# A Greasy Groove with Charged Edges: Antibody Edits Against a Helix-Turn-Helix Protein

The target is a YdaS family helix-turn-helix protein from Laribacter hongkongensis; proteins with this fold commonly bind DNA. The binder is an antibody Fv, with its heavy chain written HC and its light chain LC, each numbered sequentially from its own first residue.

Target sequence: MTLAEYFKKHRGRRVPMAKAMGIDPVYLSQMSCGSKPVPVHRALQIADLTQGEVSVSELRSDLSWLEVKVDFAQAAGHTPRRSLPVAD

Starting binder, the first template: VH: QVQLVQSGGEVKKPGASVKVSCKASGYTFTKYYMSWVRQAPGQGLEWMGWIIPSNGETNYEQKFQGRVTMTTDTSTGTAYMELRSLTSDDTAVYYCARGPGANVPPGYVNRFDVWGQGTTVTVSS VL: DIQLTQSPDSLAVSLGERATINCKSSQSLLLSSDGSGFLAWYQQKPGQPPKLLIYWASTLQSGVPDRFSGSGSGTDFTLTISSLQAEDVAVYYCQQYFGGIVTFGGGTKVDIK

Backbone model:
């Protein structure tokens, strides 16, 4: 489901999620309504905090998993060693 | 109650294999991926790999490639880890540990919120 | 591989006082400068499995007392117990999950002084 649908289904979870993420609730609402982009690390964090009800592919439909793997390798300074999963 | 219950301790000789079971209860087994972590006596924790129960996909730490096989039985909600060609260095407590939801890309969020009680494997001559 | 170095190896803290544990990564655990670190903290008591305390560097696991907090980013991370209780005597491990690789720190033993 989308992040906006998640918050409609689970009333009262927006502020606690923003606190758990260490971000301003306004920023979380902006990502939810699409007025601000969702960075890859926030997409992973939201997917984790929602137990996969909100997938990374729903938050970043433009992403290729090869691009995510390259981003981690560049940030870590080494070659990725694992197989990429297929995006939902 | 979310719970992981492992098989009992085992004593093995060098060169043998061991297969440890981990039965999940209190949650939908196929919604979360599973890792195995071991701890040698008086030592820290060592991650061995993960498995996705819904499709059987695995990712093993390089140290264990070729010696470890992780499987699941989704009908019983049970995960298995088999370690072959045992040496005394494999003496440890082996834990199963639940990872994040299966819809979270495997390997990018490897934190473990539920652990089994551990299985002691002793490898001695 | 990413190495995690914990300090100190052990510490003794008076009941009700603050305990501070450091974890240093051999490389940054940030994907971006405004991100959460890909780091978790575990508590392990003798004869028990590890218990998750903190993930995403600072996110408190459900059911964990709020005297536990995580902070830091990049390469330097801290677990703080604001007021040590008797039940907090344990070994504490940091764990990174950056880029699909999992490593643990060597552990820090916390005792009551």
């Amino acid at each position: 489901m989308t992040l906006a649908e998640y918050f409609k289904k689970h009333r009262g979870r927006r502020v606690p999620m923003a606190k758990a993420m260490g971000i301003d609730p306004v920023y979380l609402s902006q990502m939810s309504c699409g007025s601000k982009p969702v960075p890859v690390h926030r997409a992973l964090q939201i997917a984790d905090l929602t137990q996969g009800e909100v997938s990374v592919s729903e938050l970043r439909s433009d992403l290729s998993w090869l691009e995510v793997k390259v981003d981690f390798a560049q940030a870590a300074g080494h070659t990725p060693r694992r197989s990429l999963p297929v995006a939902d | 109650q979310v719970q992981l219950v492992q098989s009992g301790g085992e004593v093995k000789k060098p060169g043998a294999s061991v297969k440890v079971s981990c039965k999940a209860s209190g949650y939908t087994f196929t919604k979360y991926y599973m890792s195995w972590v071991r701890q040698a006596p008086g030592q820290g924790l060592e991650w061995m790999g993960w498995i996705i129960p819904s499709n059987g996909e695995t990712n093993y730490e390089q140290k264990f490639q070729g010696r470890v096989t992780m499987t699941t039985d989704t009908s019983t909600g049970t995960a298995y880890m088999e370690l072959r060609s045992l040496t005394s260095d494999d003496t440890a407590v082996y834990y199963c540990a639940r990872g994040p939801g299966a819809n979270v890309p495997p390997g990018y969020v490897n934190r473990f919120d539920v652990w089994g009680q551990g299985t002691t494997v002793t490898v001695s001559s | 591989d990413i190495q995690l170095t914990q300090s100190p190896d052990s510490l003794a803290v008076s009941l009700g006082e603050r305990a501070t544990i450091n974890c240093k990564s051999s490389q940054s655990l940030l994907l971006s400068s405004d991100g959460s670190g890909f780091l978790a903290w575990y508590q392990q008591k003798p004869g028990q499995p590890p218990k998750l305390l903190i993930y995403w560097a600072s996110t408190l696991q459900s059911g964990v007392p709020d005297r536990f907090s995580g902070s830091g980013s990049g390469t330097d991370f801290t677990l703080t117990i604001s007021s040590l209780q008797a039940e907090d005597v344990a070994v504490y491990y940091c764990q990174q999950y950056f880029g699909g690789i999992v490593t643990f720190g060597g552990g820090t033993k916390v005792d009551i002084k």

The site poses a mixed chemical problem. Its middle is greasy, built from the target's Leu44, Val56, Trp65, Val68, Phe72 and the small alanines Ala75 and Ala76. Around this lie polar and charged residues: His41, Arg42, Gln45, Asp48, Lys69 and Arg81. A binder must fill the groove with matching nonpolar surface and still satisfy the rim. At the start, HC CDR3 and LC Phe38 and Phe98 cover much of the groove, while other light-chain residues reach the target's His41, Arg42 and Gln45.

Each round applies its edits to the template, the best design so far, and an edited design replaces the template only if it is predicted to bind better. Structures and outcomes alike are computed, and no measurement has confirmed them.

## Round 1: LC D34T with LC G35Q

Problem: Would D34T and G35Q, neighbors in LC CDR1, disrupt binding to the target?

Solution: Yes, binding is predicted to be weaker, and the template stays. In the template, LC Asp34 hydrogen-bonds to the target's His41 and, through its backbone, to Arg42. Thr34 keeps only slight contact with Arg42, and so does Gln35. The pose shifts, and LC Ser32 also loses its hydrogen bond to His41. A likely reason is that Thr cannot replace a negative charge beside Arg42, though the two edits are not separated.

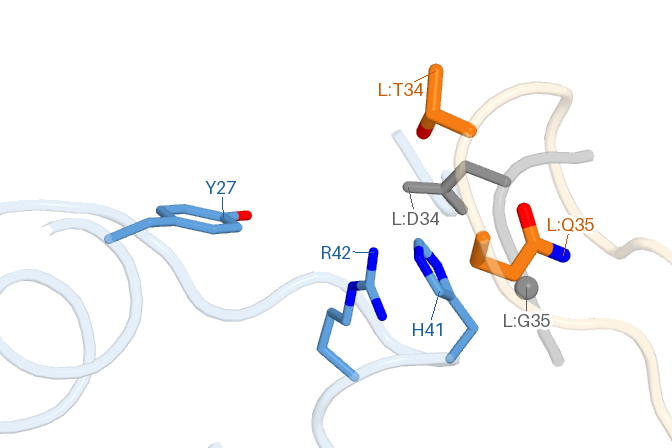
Close-up of LC D34T and G35Q with the target's Tyr27, His41 and Arg42; the old side chains are gray, the new ones orange and the target's residues blue. Here and below, any dashes link polar atoms that lie close in one sampled model; the text goes by what most predictions agree on, which may be fewer bonds.

## Round 2: LC L30N with LC F98L

Problem: What would you expect if L30N in LC CDR1 and F98L in LC CDR3 were applied together and tested against the target?

Solution: Expect weaker binding, likely; the template is kept. LC Leu30 has only marginal contact with the target's Ala75, and Asn30 has none that lasts. LC Phe98 lies against Phe72, Ala75 and Ala76, and Leu98 gives up Ala75. New contacts appear elsewhere, including HC Tyr108 on Lys69, but they do not rescue the prediction. Perhaps the smaller, non-aromatic Leu fills this patch less well.

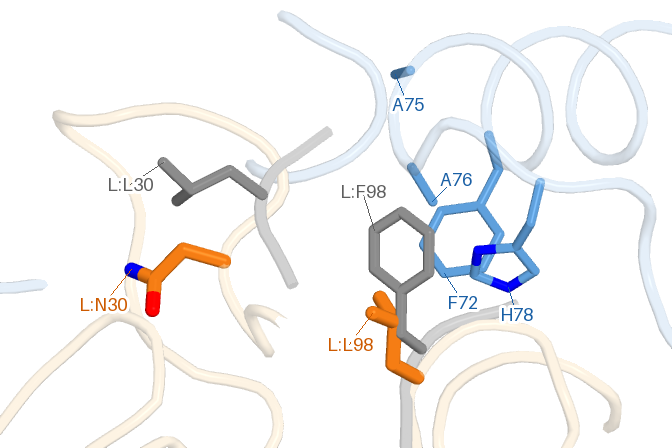
Close-up of LC L30N and F98L with the target's Phe72, Ala75, Ala76 and His78.

## Round 3: HC Y108I with LC F98L

Problem: Assuming a variant with Y108I in HC CDR3 and F98L in LC CDR3 were built, would it beat the template at binding the target?

Solution: Probably not; it is predicted to fall short, so the template is unchanged. HC Tyr108 covers the target's Leu44, Trp65, Val68 and Phe72. Ile108 holds Leu44 and Phe72 and adds Lys69 and Leu84, but leaves Trp65 and Val68. LC Leu98 retains only Ala76 of Phe98's three partners. Both edits replace an aromatic ring with a smaller side chain, which may leave the groove less well filled; which one costs more cannot be told.

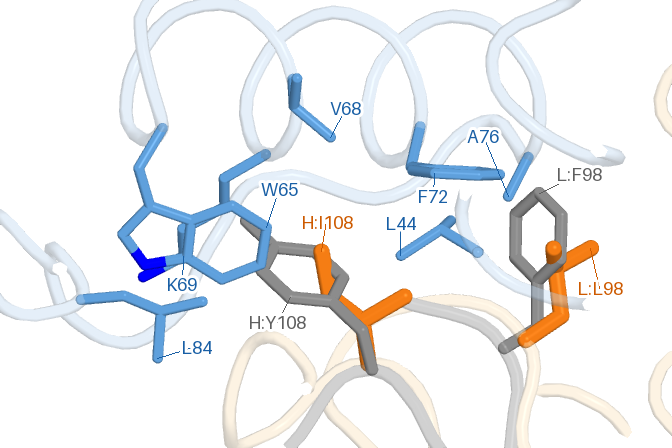
Close-up of HC Y108I and LC F98L with the target's Leu44, Trp65, Val68, Lys69, Phe72, Ala76 and Leu84.

## Round 4: HC P106D with LC G99M

Problem: Is the pair P106D in HC CDR3 and G99M in LC CDR3 expected to be affinity-enhancing or affinity-reducing?

Solution: Expected to be reducing, and by a large margin; the template holds. HC Pro106 rests on the target's Pro85, and LC Gly99 makes slight contact with Phe72. The edited design has no modelled arrangement reliable enough to read new contacts from. One plausible reason is that Asp brings a charge to a spot where Pro met another nonpolar residue, but the part played by the larger Met99 remains open.

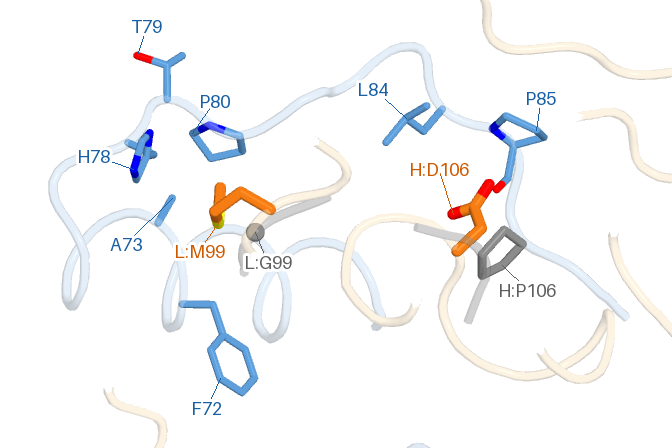
Close-up of HC P106D and LC G99M with the target's Phe72, Ala73, His78, Thr79, Pro80, Leu84 and Pro85.

## Round 5: HC N103H with LC L31G

Problem: Would N103H in HC CDR3 and L31G in LC CDR1 disrupt binding to the target?

Solution: Yes, a plain loss is predicted, and the template remains. HC His103 keeps Asn103's hydrogen bond to the backbone of the target's Gly52 and also touches Gln51. LC Leu31 had covered Val40, His41, Asp71 and Phe72, whereas Gly31 has no lasting contact. The pose shifts, and HC Tyr108 comes away from Trp65. The loss fits Gly having no side chain to cover the target, although N103H is not cleared of blame.

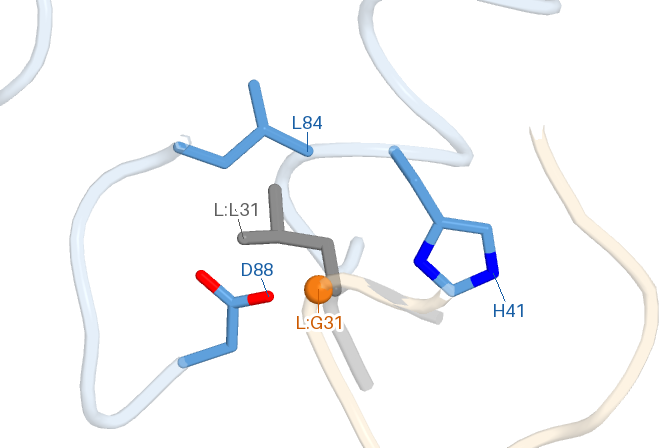
Close-up of LC L31G with the target's His41, Leu84 and Asp88, the old binder laid onto the new pose.

## Round 6: HC P100V

Problem: What would you expect if P100V in HC CDR3 were applied to the template and tested against the target?

Solution: Expect weaker binding, probably, so the template stands. Here the contacts offer no explanation: HC Pro100 grazes the target's Asp48, and Val100 does the same. Pro is more rigid than Val, so the loop itself may be affected, but nothing in the interface shows it.

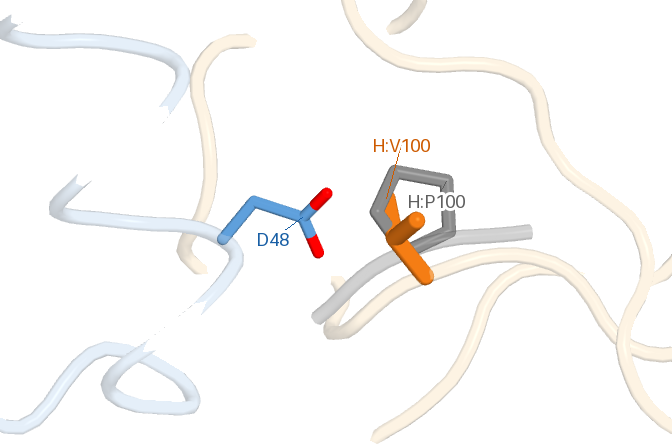
Close-up of HC P100V with the target's Asp48.

## Round 7: HC Y108L with LC L31V

Problem: Assuming a variant with Y108L in HC CDR3 and L31V in LC CDR1 were built, would it beat the template at binding the target?

Solution: Most likely, yes; it is predicted to bind better, and both edits enter the template. HC Leu108 still covers the target's Leu44, Trp65 and Phe72, exchanging Val68 for Lys69. LC Val31 keeps only His41 of Leu31's four partners. The pose shifts, and the side chain of LC Gln27 now hydrogen-bonds to the backbone of Ala75. Leu may suit the groove because it is nonpolar and flexible, but the gain belongs to the pair.

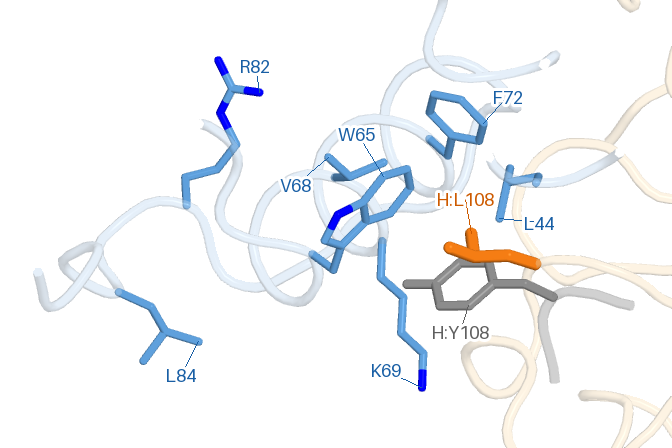
Close-up of HC Y108L with the target's Leu44, Trp65, Val68, Lys69, Phe72, Arg82 and Leu84.

## Round 8: LC I101S

Problem: Is I101S in LC CDR3 expected to be affinity-enhancing or affinity-reducing?

Solution: Expected to be reducing, so the edit is not carried forward. LC Ile101 sits against the target's His78, and Ser101 has no steady partner. LC Gln27 also loses its hydrogen bond to the backbone of Ala75 and its contact with Ala76. As the only edit, I101S accounts for the predicted loss, probably because small, polar Ser offers too little nonpolar surface to cover His78.

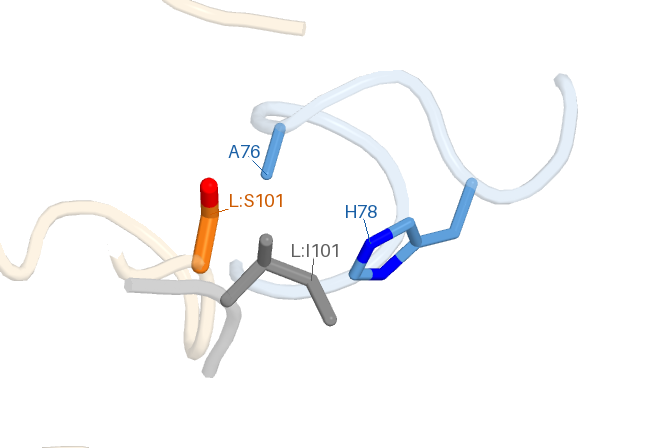
Close-up of LC I101S with the target's Ala76 and His78.

## Round 9: HC L108N with LC V31I

Problem: Would L108N in HC CDR3 and V31I in LC CDR1 disrupt binding to the target?

Solution: Yes, severely, according to the prediction; the template keeps Leu108 and Val31. HC Leu108 covers the target's Leu44, Trp65, Lys69 and Phe72, while LC Val31 lies on His41. The modelled complex is too uncertain to show what replaces those contacts. Putting polar Asn among mostly nonpolar partners is a likely cause, though V31I is not ruled out.

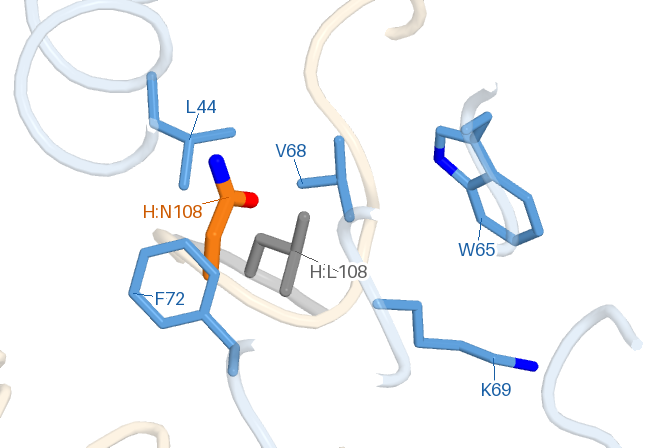
Close-up of HC L108N with the target's Leu44, Trp65, Val68, Lys69 and Phe72.

## Round 10: HC G101N

Problem: What would you expect if G101N in HC CDR3 were applied to the template and tested against the target?

Solution: Expect stronger binding, probably; Asn101 joins the template. HC Gly101 has no steady contact. The side chain of Asn101 hydrogen-bonds to the backbone of the target's Gln51 and lies against that residue. The backbone hydrogen bond from LC Asp34 to Arg42 disappears, yet the prediction still improves. With no other edit present, the gain belongs to G101N, and it fits a polar side chain reaching a polar loop that Gly could not.

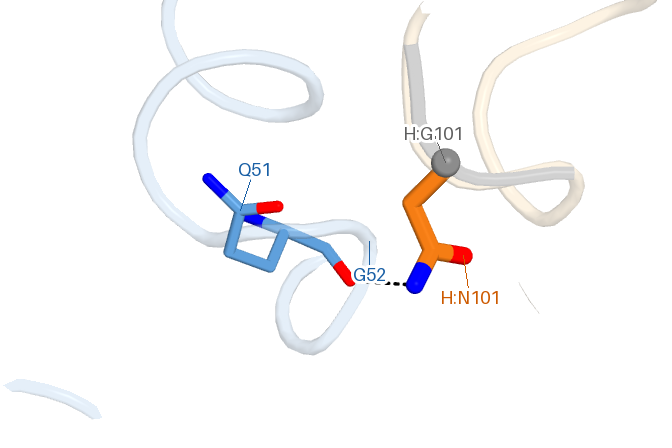
Close-up of HC G101N with the target's Gln51 and Gly52.

## Round 11: LC Y55R with LC F98L

Problem: Assuming a variant with Y55R in the LC framework and F98L in LC CDR3 were built, would it beat the template at binding the target?

Solution: Probably not; it is predicted to fall short, and the template is retained. LC Tyr55 covers the target's Leu49, while Arg55 forms a salt bridge with Asp48 instead. LC Leu98 keeps Phe72 and Ala76 but drops Ala75, and HC Leu108 loses Trp65. The new charge pair apparently does not repay the lost nonpolar contact, though the edits' shares cannot be divided.

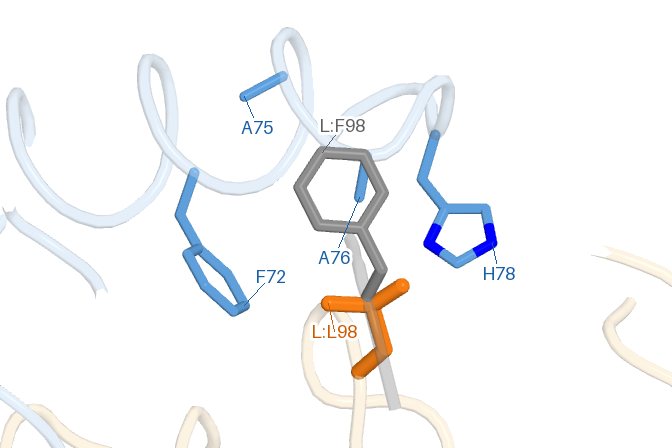
Close-up of LC F98L with the target's Phe72, Ala75, Ala76 and His78.

## Round 12: HC V104E with LC F98E

Problem: Is the pair V104E in HC CDR3 and F98E in LC CDR3 expected to be affinity-enhancing or affinity-reducing?

Solution: Expected to be strongly reducing; the template is untouched. HC Val104 sits on the target's Ala47, and LC Phe98 on Phe72, Ala75 and Ala76. No dependable pose emerges for the Glu pair, so its contacts stay unknown. Both edits put a negative charge where a nonpolar side chain met nonpolar residues, a probable reason for the collapse.

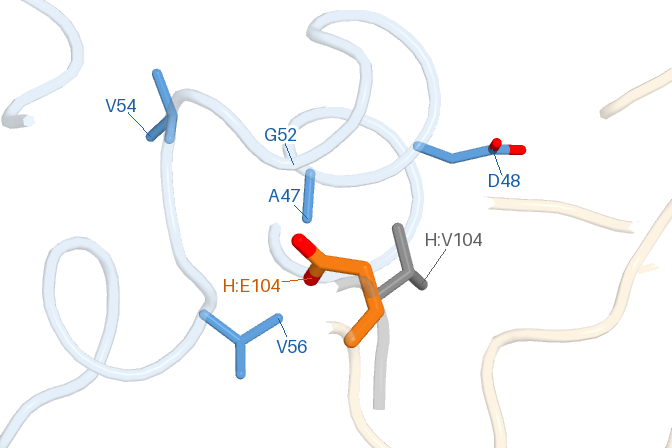
Close-up of HC V104E with the target's Ala47, Asp48, Gly52, Val54 and Val56, the variant laid onto the earlier design's pose.

## Round 13: HC P105E with LC T59D

Problem: Would P105E in HC CDR3 and T59D in LC CDR2 disrupt binding to the target?

Solution: Yes, a large loss is predicted, and the template goes on as before. HC Pro105 lies against the target's Leu44 and Val56. LC Thr59 touches Ala20 and hydrogen-bonds to its backbone and to Gln45. The model gives no trustworthy placement for either acid. Glu facing Leu44 and Val56 is an obvious mismatch of charge and grease, but T59D may contribute too.

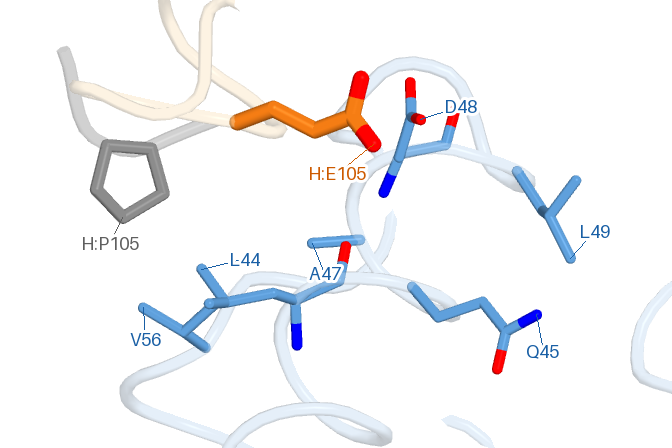
Close-up of HC P105E with the target's Leu44, Gln45, Ala47, Asp48, Leu49 and Val56, the variant laid onto the earlier design's pose.

## Round 14: LC S36Q with LC T59M

Problem: What would you expect if S36Q in LC CDR1 and T59M in LC CDR2 were applied together and tested against the target?

Solution: Expect weaker binding, likely; neither edit is kept. LC Ser36 makes only light contact with the target's His41 and Arg42, while Gln36 hydrogen-bonds to the backbone of Met21. LC Met59 touches Ala20, Met21, Gln45 and Leu49, more residues than Thr59 did, but loses the hydrogen bonds to Gln45 and the backbone of Ala20. Met cannot replace those polar links, which may outweigh its extra surface.

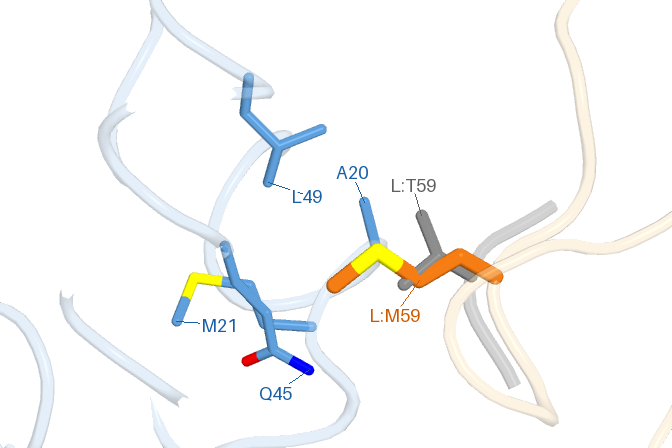
Close-up of LC T59M with the target's Ala20, Met21, Gln45 and Leu49.

## Round 15: HC N101S with LC Q27Y

Problem: Assuming a variant with N101S in HC CDR3 and Q27Y in LC CDR1 were built, would it beat the template at binding the target?

Solution: Probably not; the two are predicted to be about even, so the template stays. HC Ser101 keeps both the hydrogen bond to the backbone of the target's Gln51 and the contact with that residue. LC Gln27 had hydrogen-bonded to the backbone of Ala75 and rested on Ala76; Tyr27 covers Ala75 instead. Ser, also small and polar, seems able to do Asn's job here, and Tyr's surface may offset the lost hydrogen bond.

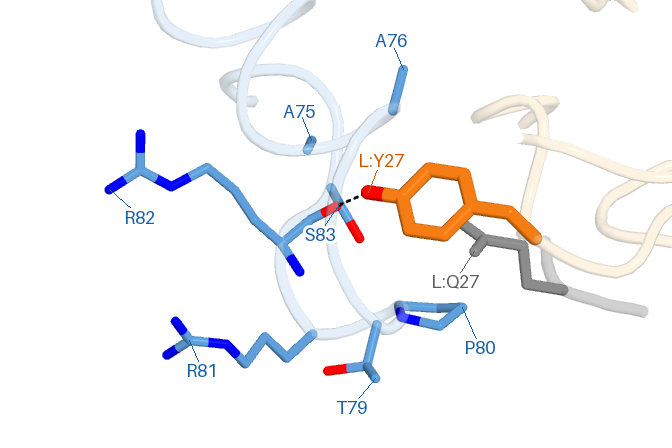
Close-up of LC Q27Y with the target's Ala75, Ala76, Thr79, Pro80, Arg81, Arg82 and Ser83.

## Round 16: HC V109N

Problem: Is V109N in HC CDR3 expected to be affinity-enhancing or affinity-reducing?

Solution: Expected to be reducing, and heavily; the template keeps Val109. HC Val109 touches the target's Leu44 and Asp48. Asn109 gains a hydrogen bond to Asp48 but abandons Leu44, and LC Phe38 loses His41. This edit stands alone, so the predicted loss is its own. It suggests that nonpolar cover over Leu44 matters more here than another polar link to Asp48.

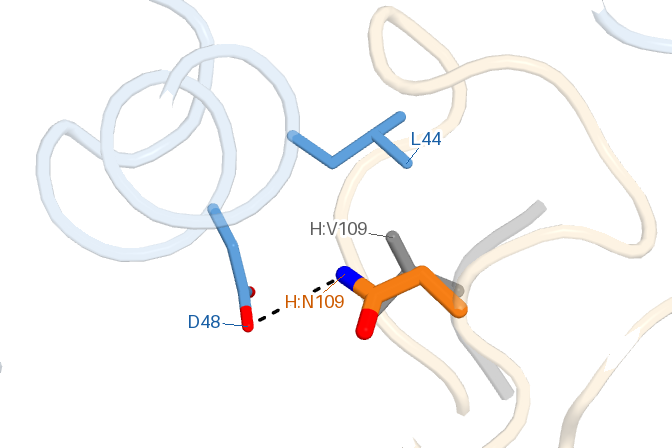
Close-up of HC V109N with the target's Leu44 and Asp48.

## Round 17: LC S32K with LC F38W

Problem: Would S32K and F38W, both in LC CDR1, disrupt binding to the target?

Solution: Yes, drastically, by the prediction, and the template stands. LC Ser32 hydrogen-bonds to the target's His41, while Lys32 finds no steady partner. LC Trp38 stays on Leu44 and Phe72 but leaves His41. LC Asp34 loses its salt bridge with Arg42, and Gln27 its contacts with Ala75 and Ala76. Lys adds positive charge near Arg42, a plausible source of trouble, but the larger Trp may be equally at fault.

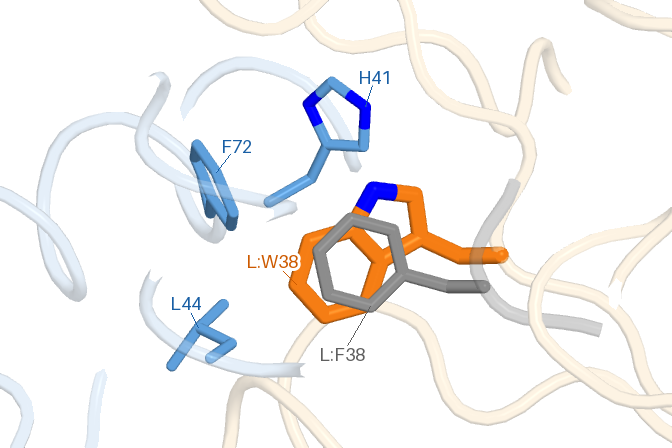
Close-up of LC F38W with the target's His41, Leu44 and Phe72.

## Round 18: LC S36P with LC L60R

Problem: What would you expect if S36P in LC CDR1 and L60R in LC CDR2 were applied together and tested against the target?

Solution: Expect stronger binding, probably; both edits enter the template. LC Pro36 settles on the target's Gln45, where Ser36 had only brushed His41 and Arg42. LC residue 60 has no steady contact as Leu or as Arg. Nearby, LC Val31 and Ser32 now lie on His41, and HC Val104 reaches Asp48. Pro's extra nonpolar surface may help, but the contacts cannot exclude a contribution from Arg60.

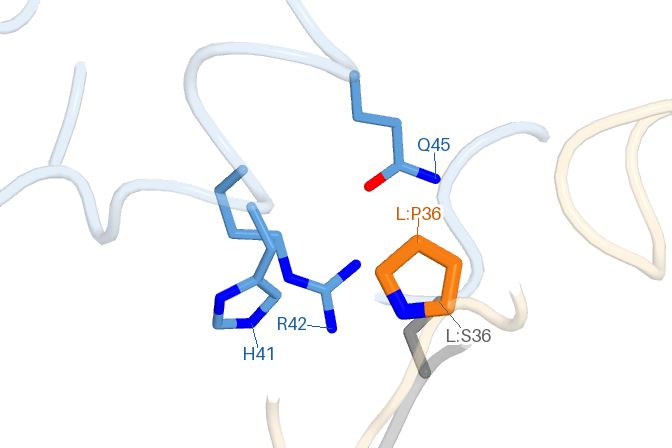
Close-up of LC S36P with the target's His41, Arg42 and Gln45.

## The Best Design

The template after Round 18 is the best design overall. It carries HC G101N and Y108L with LC L31V, S36P and L60R, and is predicted to bind far better than the starting binder.

Final binder: VH: QVQLVQSGGEVKKPGASVKVSCKASGYTFTKYYMSWVRQAPGQGLEWMGWIIPSNGETNYEQKFQGRVTMTTDTSTGTAYMELRSLTSDDTAVYYCARGPNANVPPGLVNRFDVWGQGTTVTVSS VL: DIQLTQSPDSLAVSLGERATINCKSSQSLLVSSDGPGFLAWYQQKPGQPPKLLIYWASTRQSGVPDRFSGSGSGTDFTLTISSLQAEDVAVYYCQQYFGGIVTFGGGTKVDIK

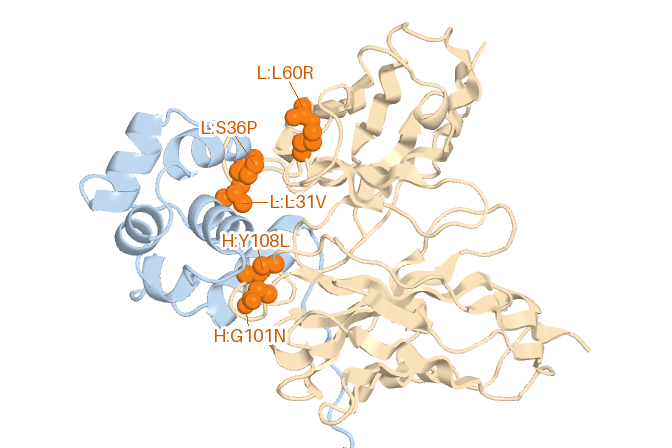
The whole final complex, with the target pale blue, the binder pale orange, and the side chains that differ from the start shown as orange spheres.

## What This Target Wants from a Binder

The predictions favor a nonpolar heavy-chain CDR3 over the groove. HC Pro105, Leu108 and Val109 all meet the target's Leu44, with Pro105 and Leu108 also covering Trp65. At 109, the single edit to Asn points clearly to a nonpolar need. At 108, Leu does well and Ile and Asn do poorly, but always alongside another edit. HC Val104 and Pro105 likewise appear poor places for acids, with the same doubt.

On the light chain, the predictions favor keeping Phe98 against Phe72, Ala75 and Ala76: every design with Leu or Glu there falls short, though never as a lone edit. Phe38 looks worth keeping for similar reasons, on weaker evidence. Ile101 has firmer support, since Ser alone weakens the prediction. Position 31 seems to accept Val, and position 36 Pro, each seen only in a pair.

The rim asks for polarity in particular places. A small polar side chain at HC 101 suits the backbone of Gln51; Asn is favored on its own, and Ser appears comparable. HC Arg111 pairs with Asp48, LC Asp34 with Arg42, and LC Thr59 hydrogen-bonds to the backbone of Ala20. Replacing Asp34 or Thr59 coincides with weaker predictions.

What to avoid, then, is charge or polarity facing the greasy middle, lost side-chain cover around Phe72 and His78, and the assumption that a new polar contact repays lost nonpolar surface. HC Pro100 is also best left alone, even though its contacts do not say why.